A phenylalanine stands on an exposed loop of this target, with a proline and a glutamate just before it in the chain. What should a binder offer to a ring like that, and to the threonine-rich helix and charged residues around it? The target is a protein annotated as an ATPase, from Gammaproteobacteria, and the sequence shown may be only one of its domains. The binder is a nanobody of 122 residues. Every structure and every effect on binding described here was computed by a structure prediction model scoring the interface; none was measured.

Target sequence: MNNVMLDIETVGSGSNAAIVSIGAVFFDPLNGKLGDTFYAVINLKSAAYYGEIDAGTVMWWMKQSEEARAVFNDDKAVSLKDALTEFTTFMAKVPEFKNRYVWGNGCTFDNVIVGNAFKKARISQPWPYSGDRDVRTIVDLGRNILGTDPKYTMKREGVAHNALDDAIHQAKYVSEIYSQLKQPFVEVKA
Starting binder sequence: QVQLQESGGGLVQAGGSLRLSCAASGSIDSDSIMGWYRQAPGKEREFVATISSKGVSYYADSVKGRFTISRDNAKNTVYLQMNSLKPEDTAVYYCAVISLLITESGPVITYWGQGTQVTVSS

A model of the two together, with the target as the first chain:
């Protein structure tokens, strides 16, 4: 199992946005199985030292539920450097660097922002550029080729705007689209 | 350059125990992650256990409760205590050091040992 669904929550909107949480889950899109999970909350002081805060994003957070905003008061919050070190340990469950795949929704948001955080912290990024995968492309294939949209039809579980719960939901609906893409080649319905 | 020397492999009966050691030499960053991986014949190399410089450890599900990773930062040495060994544990065991240092090329550098054979007879 070498695919990781990554989701982040930020207090900024640009490529150098301050990260306040990182959620990730190993998954196999070919069979829909979920593996190990990762969740880290980054204290806002550390996040703001390494990344940019955007007022519009802060105002958006002020409109979210108390449950969603709990990330800002988490007593288990760590520094960005500690979170990225632990994420590197999580990615090392895939022995070969070249075989590590990281999915973002889109990868131009999650993967780029985390990659820039690694640079700012002076820690090597634990997956290759060739390993970037994009959830939005798979969703487009589901809609336009299969006529299906499990992103919206599949029951969401957990807390909306929680990075780990969002990553799990994304892994599930990406895997559902993969499952349906396999059927045109191997099955004739009665 | 980092050099890794594994020791402690061998033949053992099912239910037995072995202790692997790996001494690392050369320029190793103080925050590096050390670990054990294994490869059975005809299979891909798989994760067994890692340990951070702060002593935080992670295990593959297949070895949890049976294997214990530890490290001695002063000696740059990582250990794997393997208890309740099963025939499925038969593999070449590789020591690894994962450098956190950013490089000009950008990729994470993993240094690998040459491996030590562990064979568990039924």
């Amino acid at each position: 199992m070498n695919n990781v669904m990554l989701d982040i929550e930020t207090v900024g909107s640009g490529s150098n946005a301050a990260i306040v949480s990182i959620g990730a889950v190993f998954f196999d899109p070919l069979n829909g199985k979920l593996g190990d999970t990762f969740y880290a909350v980054i204290n806002l002081k550390s996040a703001a030292y390494y990344g940019e805060i955007d007022a519009g994003t802060v105002m958006w957070w002020m409109k979210q539920s108390e449950e969603a905003r709990a990330v800002f008061n988490d007593d288990k919050a760590v520094s960005l450097k500690d979170a990225l070190t632990e994420f590197t340990t999580f990615m090392a469950k895939v022995p070969e660097f070249k075989n590590r795949y990281v999915w973002g929704n889109g990868c131009t948001f999650d993967n780029v922002i985390v990659g820039n955080a690694f640079k700012k912290a002076r820690i090597s990024q634990p997956w290759p550029y060739s390993g970037d995968r994009d959830v939005r492309t798979i969703v487009d294939l589901g809609r336009n080729i299969l006529g299906t949209d499990p992103k919206y039809t599949m029951k969401r579980e957990g807390v909306a705007h929680n990075a780990l719960d969002d990553a799990i939901h994304q892994a599930k609906y990406v895997s559902e689209i993969y499952s349906q893409l396999k059927q045109p080649f191997v099955e004739v319905k009665a | 350059q980092v050099q890794l020397q594994e020791s402690g492999g061998g033949l053992v009966q099912a239910g037995g125990s072995l202790r692997l050691s790996c001494a690392a030499s050369g320029s190793i960053d103080s925050d590096s992650i050390m670990g054990w991986y294994r490869q059975a014949p005809g299979k891909e190399r798989e994760f067994v256990a890692t340990i951070s410089s702060k002593g935080v450890s992670y295990y593959a599900d297949s070895v949890k409760g049976r294997f214990t990773i530890s490290r001695d930062n002063a000696k740059n040495t990582v250990y794997l205590q393997m208890n309740s060994l099963k025939p499925e544990d038969t593999a070449v065991y590789y020591c690894a050091v994962i450098s956190l240092l950013i490089t000009e090329s950008g990729p994470v550098i993993t240094y690998w040992g040459q491996g030590t054979q562990v064979t568990v007879s039924s």

Residues are numbered sequentially along each chain, so the nanobody numbers follow no antibody scheme.

Where does the starting design touch? That phenylalanine is the target's Phe97, and the binder's Pro107 and Val108, both in CDR3, lie against it. Further along CDR3, Leu100 reaches Thr85, Thr88 and Ile123 of the target, while Ile102 covers Lys119, Arg122 and Ile123. CDR2 supplies Lys54, in a salt bridge with the target's Asp82, and Tyr58, hydrogen-bonded to Glu86. The framework helps too: the binder's Tyr37, Arg45 and Trp112 gather around the target's Pro95.

## Trial 1: V56L/L100F/L101Y

If V56L/L100F/L101Y, one swap in CDR2 and two in CDR3, were the only difference from the best design so far, would binding remain the same? No, it is predicted to decrease, and by a large margin, so none of the three is kept. Phe100 still touches Thr85, Thr88 and Ile123 of the target, but the backbone pairing that Leu100 had with Ser124 is gone. Tyr101 keeps its own backbone hydrogen bond to Ser124, and Leu56 now rests on Glu86, where Val56 made only slight contact. Elsewhere, the binder's Tyr58 loses its hydrogen bond to Glu86. Perhaps the two added rings are too bulky for this stretch of CDR3, but the trial cannot say which swap does the harm.

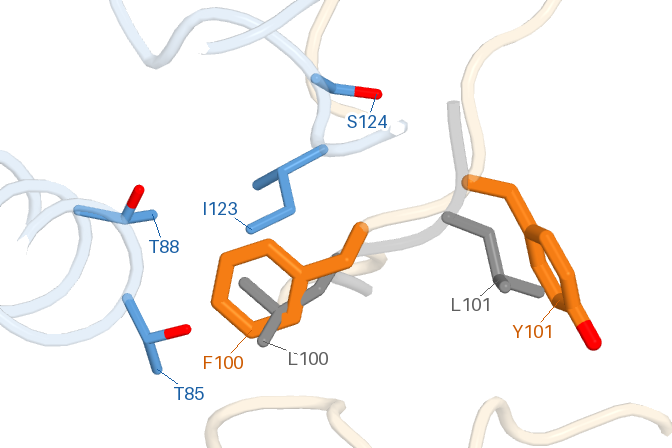
Close-up of L100F and L101Y, with the old side chains in gray, the new ones in orange and the target's Thr85, Thr88, Ile123 and Ser124 in blue. The close-ups each come from a single predicted structure, whose polar contacts are dashed; the text counts only contacts that most of the models share.

## Trial 2: P107K

Would P107K, which puts a charged lysine in CDR3 where a proline was, be considered an affinity-maturing change? No, predicted affinity stays flat, and the best design so far keeps its proline. Pro107 lies against the target's Phe97, and Lys107 does the same. A likely reason is that the long carbon chain of lysine can cover an aromatic ring about as well as proline does.

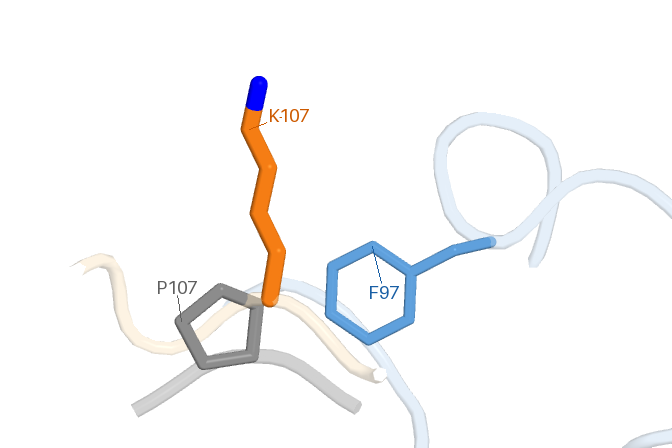
Close-up of P107K beside the target's Phe97.

## Trial 3: T50K/Y58F/L101R

Does T50K/Y58F/L101R, two swaps in CDR2 and one in CDR3, strengthen the binding of the binder to the target? No, the prediction is that binding gets far weaker, and all three are dropped. Before the swaps, Tyr58 hydrogen-bonds to the target's Glu86 and rests on Thr89, Thr50 lies near Thr89, and Leu101 holds Ser124 through its backbone. Afterwards the model settles on no reliable arrangement, so there are no new contacts to read. Two added positive charges may be poorly tolerated here, yet with three swaps made together the blame cannot be assigned.

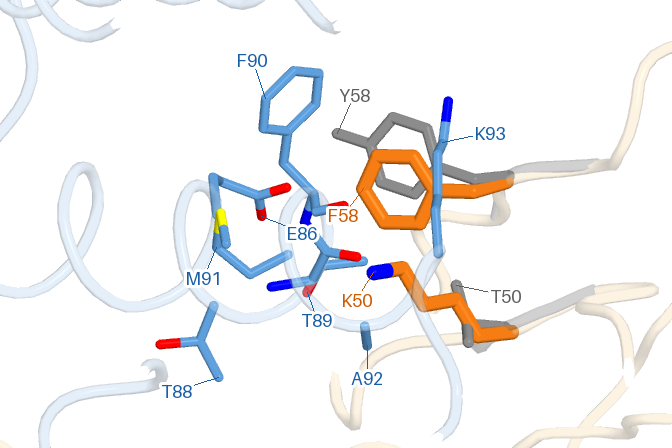
Close-up of Y58F and T50K, laid onto the earlier design's pose, with the target's Glu86, Thr88, Thr89, Phe90, Met91, Ala92 and Lys93.

## Trial 4: V56L/L100G/I102V

Does V56L/L100G/I102V, which trims two CDR3 side chains and lengthens one in CDR2, leave binding intact? No, it is predicted to impair binding severely, and the best design so far stands. Leu100 had been filling the space by Thr85, Thr88 and Ile123 of the target, and Ile102 had been covering Lys119, Arg122 and Ile123. With the swaps in place, the predicted complex is too uncertain to show what replaces those contacts. Glycine has no side chain to offer Ile123, which may be the larger loss, though the trial does not separate it from the other two.

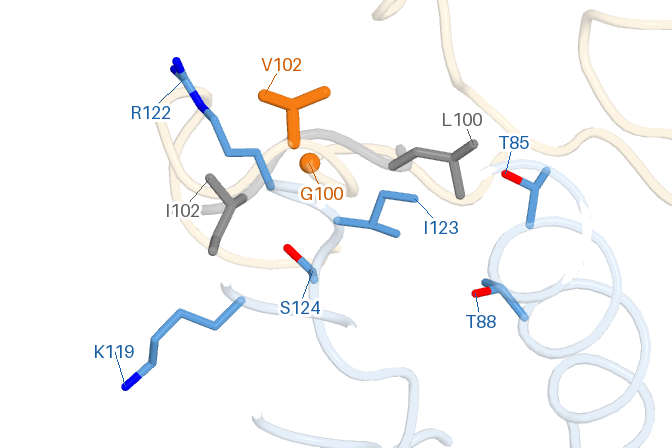
Close-up of I102V and L100G, with the target's Thr85, Thr88, Lys119, Arg122, Ile123 and Ser124.

## Trial 5: L100H/L101N/I102E

If L100H/L101N/I102E were made, turning three neighboring greasy residues of CDR3 polar, would binding to the target suffer? Yes, binding is expected to suffer badly, and the swaps are not carried forward. His100 still reaches Thr85, Thr88 and Ile123 of the target but gives up the backbone pairing with Ser124. Asn101 loses its backbone hydrogen bond to Ser124 as well. Glu102 keeps Arg122 and pairs with its backbone, while Lys119 and Ile123 are left uncovered. At the edge, the binder's Arg45 comes away from Pro95. The loss of greasy surface across all three positions is a reasonable suspect.

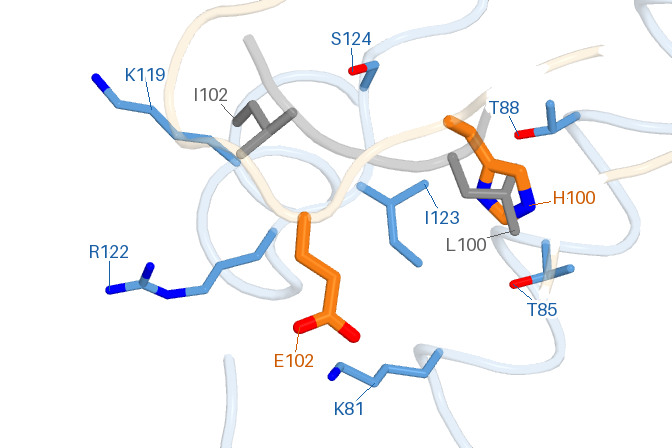
Close-up of L100H and I102E, with the target's Lys81, Thr85, Thr88, Lys119, Arg122, Ile123 and Ser124.

## Trial 6: V56L

If V56L, a slightly longer greasy side chain in CDR2, were the only difference from the best design so far, would binding remain the same? Yes, it is predicted to remain about the same, and Val56 stays. Valine makes only slight contact with the target's Glu86, and so does leucine. One more carbon evidently has little to gain beside a charged residue. The result also makes V56L an unlikely main culprit in the two earlier combinations that contained it.

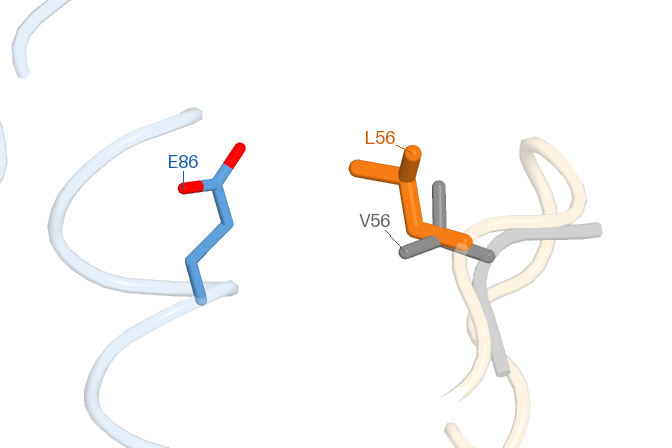
Close-up of V56L near the target's Glu86.

## Trial 7: L101V

Would L101V, a small trim in CDR3, be considered an affinity-maturing change? No, computed affinity stays flat, and the leucine is retained. Leu101 holds the target's Ser124 through its backbone, and Val101 makes the same bond. Since the backbone does the work, the exact greasy side chain probably matters little.

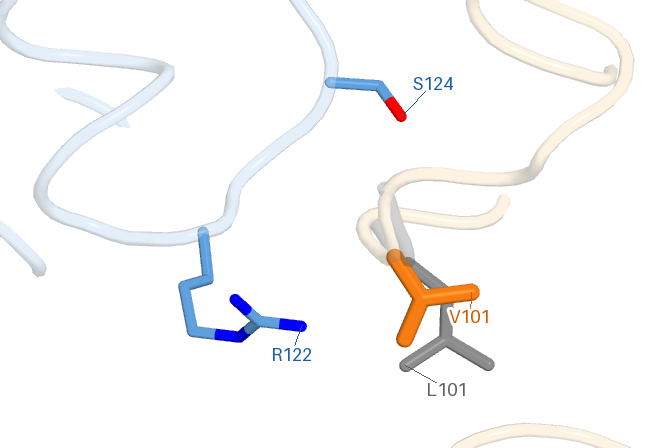
Close-up of L101V with the target's Arg122 and Ser124.

## Trial 8: I102P

Does I102P, which places a rigid proline in CDR3, strengthen the binding of the binder to the target? No, predicted binding stays about the same, and Ile102 remains. Ile102 touches Lys119, Arg122 and Ile123 of the target, whereas Pro102 keeps only Arg122. That two contacts can go at so little cost suggests they contribute modestly in the model.

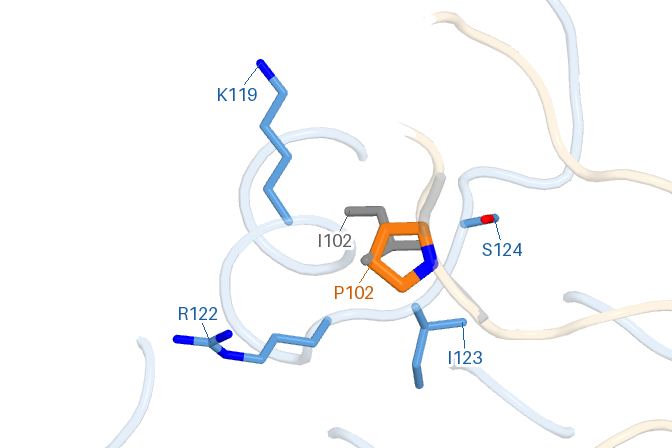
Close-up of I102P with the target's Lys119, Arg122, Ile123 and Ser124.

## Trial 9: L101F

Does L101F, an aromatic ring in place of a CDR3 leucine, leave binding intact? Yes, by prediction it is essentially untouched, and the best design so far does not change. The contacts look less calm than the outcome. Phe101 loses the backbone hydrogen bond to Ser124 and only grazes Arg122, Ile123 and Ser124 of the target. Nearby, Ile102 leaves Arg122, Pro107 leaves Phe97, and Val108 leaves Pro126. Nothing in the listed contacts explains why so many losses cost so little.

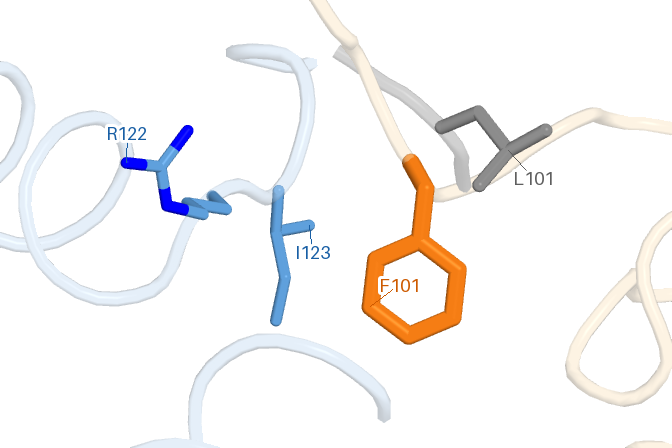
Close-up of L101F with the target's Arg122 and Ile123.

## Trial 10: T103M

If T103M were made, putting a longer, greasier side chain in CDR3, would binding to the target suffer? Yes, binding is predicted to suffer plainly, and Thr103 stays. Neither Thr103 nor Met103 does more than skim the target's Ser124, so the direct contact hardly changes. The visible difference is next door, where the binder's Val108 loses Pro126. Methionine's extra bulk may disturb the loop, but the contacts offer only a hint of that.

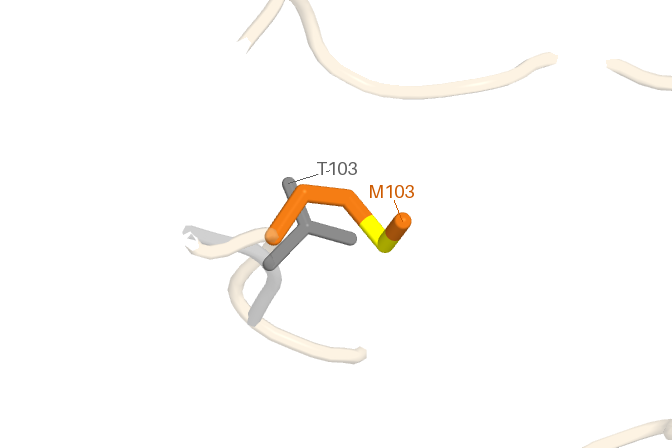
Close-up of T103M, where no target residue is close enough to be drawn.

## Trial 11: K54A/L100G/L101E

If K54A/L100G/L101E, one swap in CDR2 and two in CDR3, were the only difference from the best design so far, would binding remain the same? No, it is predicted to decrease greatly, and none of the swaps is kept. Lys54 had formed a salt bridge with the target's Asp82, Leu100 had rested on Thr85, Thr88 and Ile123, and Leu101 had held Ser124. The model finds no dependable pose for the new version. Alanine cannot replace the lost charge, and glycine cannot replace the lost bulk; either could matter, and the trial does not tell them apart.

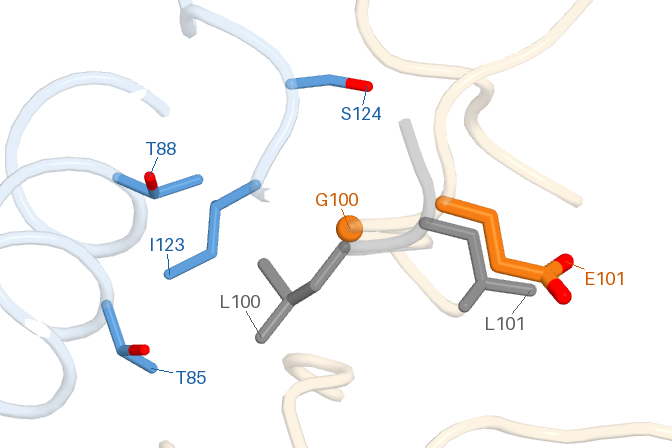
Close-up of L100G and L101E with the target's Thr85, Thr88, Ile123 and Ser124.

## Trial 12: L100S

Would L100S, a small polar side chain in place of a CDR3 leucine, be considered an affinity-maturing change? No, it is predicted to erode affinity severely, and Leu100 is kept. Here a single swap stands alone. Ser100 keeps the backbone pairing with Ser124 but no longer touches Thr85, Thr88 or Ile123 of the target, and the binder's Tyr58 loses its hydrogen bond to Glu86. Serine is probably too small and too polar to fill leucine's place.

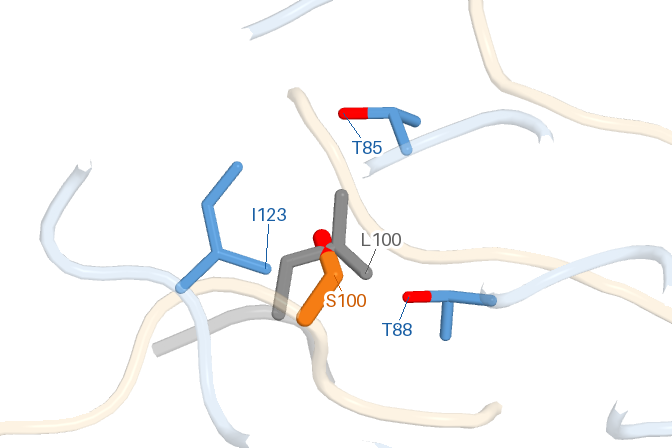
Close-up of L100S with the target's Thr85, Thr88 and Ile123.

## Trial 13: V108Q

Does V108Q, a polar side chain in place of a greasy one in CDR3, strengthen the binding of the binder to the target? Yes, it is predicted to strengthen binding plainly, and Gln108 is carried forward in the new best design so far. Val108 touches Phe97, Ser124 and Pro126 of the target. Gln108 keeps all three and adds side-chain hydrogen bonds to Arg100 and to the backbone of Ser124. The binder's Tyr58 loses its bond to Glu86 in exchange. The likely gain is that glutamine is long enough to keep the old contacts and polar enough to add new ones.

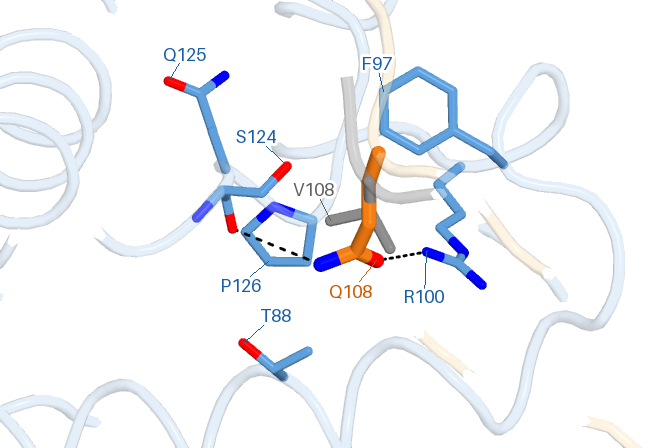
Close-up of V108Q with the target's Thr88, Phe97, Arg100, Ser124, Gln125 and Pro126.

## Trial 14: L100F

Does L100F, tried alone in CDR3 and now alongside Gln108, leave binding intact? No, it is predicted to impair binding plainly, and Leu100 stays. Leu100 here rests on Thr88 and Ile123 of the target and pairs with Ser124 through the backbone. Phe100 adds Thr85 but gives up that pairing. Ser99 and Gln108 of the binder each pick up a hydrogen bond to Ser124, while Ile102 leaves Lys119. Greasiness is preserved, so the bulk of the ring is the likelier problem.

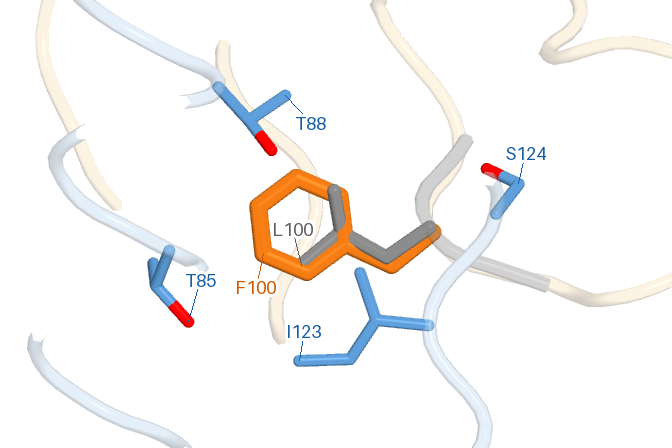
Close-up of L100F with the target's Thr85, Thr88, Ile123 and Ser124.

## Trial 15: I98Y

If I98Y were made, putting a large aromatic residue near the start of CDR3, would binding to the target suffer? Yes, binding is predicted to suffer heavily, and Ile98 remains. Looked at alone, the new residue seems an improvement: Ile98 only brushes the target's Ala92, while Tyr98 rests on it and hydrogen-bonds to the backbone of Pro95. The cost appears at Gln108, which loses its hydrogen bond to the backbone of Ser124 and its contacts with Ser124 and Pro126. The larger side chain may push the loop out of place.

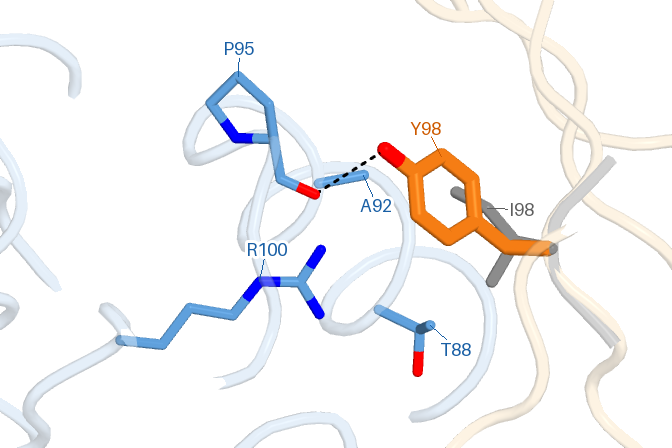
Close-up of I98Y with the target's Thr88, Ala92, Pro95 and Arg100.

## Trial 16: Y58F/L101I/P107D

If Y58F/L101I/P107D, one swap in CDR2 and two in CDR3, were the only difference from the best design so far, would binding remain the same? No, it is predicted to increase plainly, and all three swaps are carried forward. Since Gln108 arrived, Tyr58 has had no steady contact with the target. Phe58 rests on Phe38, Thr89, Phe90 and Lys93. Ile101 still only skims Ser124, and Asp107 still lies on Phe97. Around them, Thr50 gains a hydrogen bond to the backbone of Thr89, Lys54 settles against Asp82, and Val56 against Glu86. In return, Arg45 leaves Pro95, Leu100 leaves Thr88, and Ile102 leaves Lys119. A greasy ring among the target's aromatics is the most visible change, but the three swaps came together and the credit stays shared.

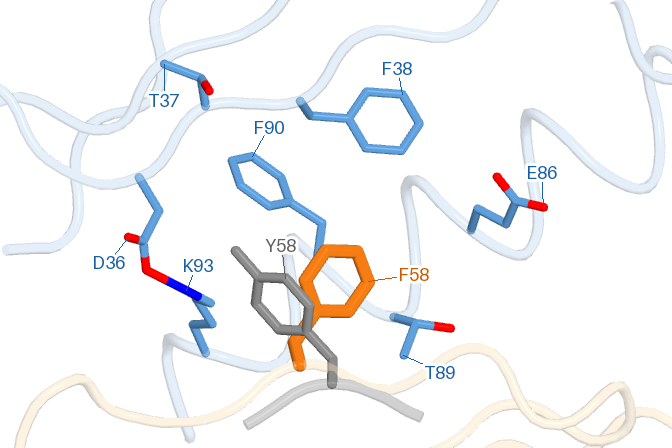
Close-up of Y58F with the target's Asp36, Thr37, Phe38, Glu86, Thr89, Phe90 and Lys93.

## What this target wants from a binder

The best design overall is the one carrying Y58F, L101I, P107D and V108Q. It is predicted, with a confident interface, to bind far better than the starting design.

Final binder sequence: QVQLQESGGGLVQAGGSLRLSCAASGSIDSDSIMGWYRQAPGKEREFVATISSKGVSFYADSVKGRFTISRDNAKNTVYLQMNSLKPEDTAVYYCAVISLIITESGDQITYWGQGTQVTVSS

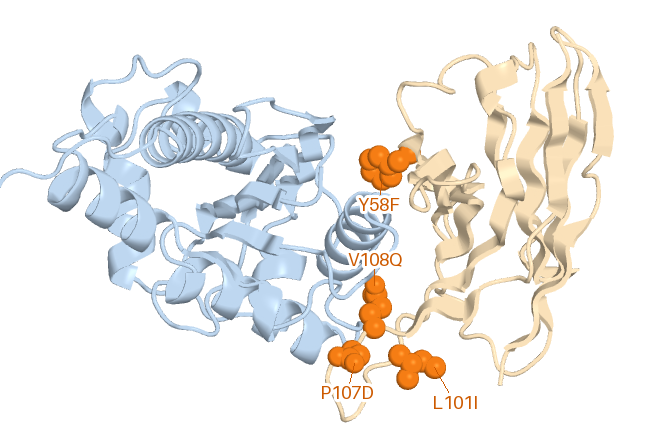
The whole final complex, with the target in pale blue, the binder in pale orange and the side chains that differ from the start as orange spheres.

What do the predictions favor? At position 100 of the binder, they favor leucine, greasy and of middling size, against the target's Ile123. Serine alone is far worse and phenylalanine alone is worse; glycine and histidine appear only in combinations that fail.

At position 108, they favor a side chain that can both cover Phe97 and hydrogen-bond, as glutamine does with Arg100 and the backbone of Ser124. At position 58, phenylalanine suits the patch formed by Phe38, Thr89, Phe90 and Lys93 in the final design, but it also sat in a failed combination, so its value may depend on its neighbors.

Some positions are forgiving. Position 101 accepts valine or phenylalanine with little change, and isoleucine within the final set, while arginine, asparagine and glutamate occur only in failed combinations. Position 102 tolerates proline, and 107 tolerates lysine, with aspartate part of the final set. Position 56 gains nothing from leucine.

Charge is worth matching: the final design sets Lys54 against the target's Asp82 and Lys64 against Asp36, although the binder's Asp61 still sits uncomfortably close to Asp36. Lysine at position 50 is best treated with caution, since it was tried only in a failed combination, and the threonine there ends up bonded to the backbone of Thr89.

What is best avoided is extra bulk in CDR3 at positions 98 and 103. There, the predictions worsen even when the new side chain keeps or improves its own contacts, a reminder to judge a swap by the whole loop as well as by the residue that changed.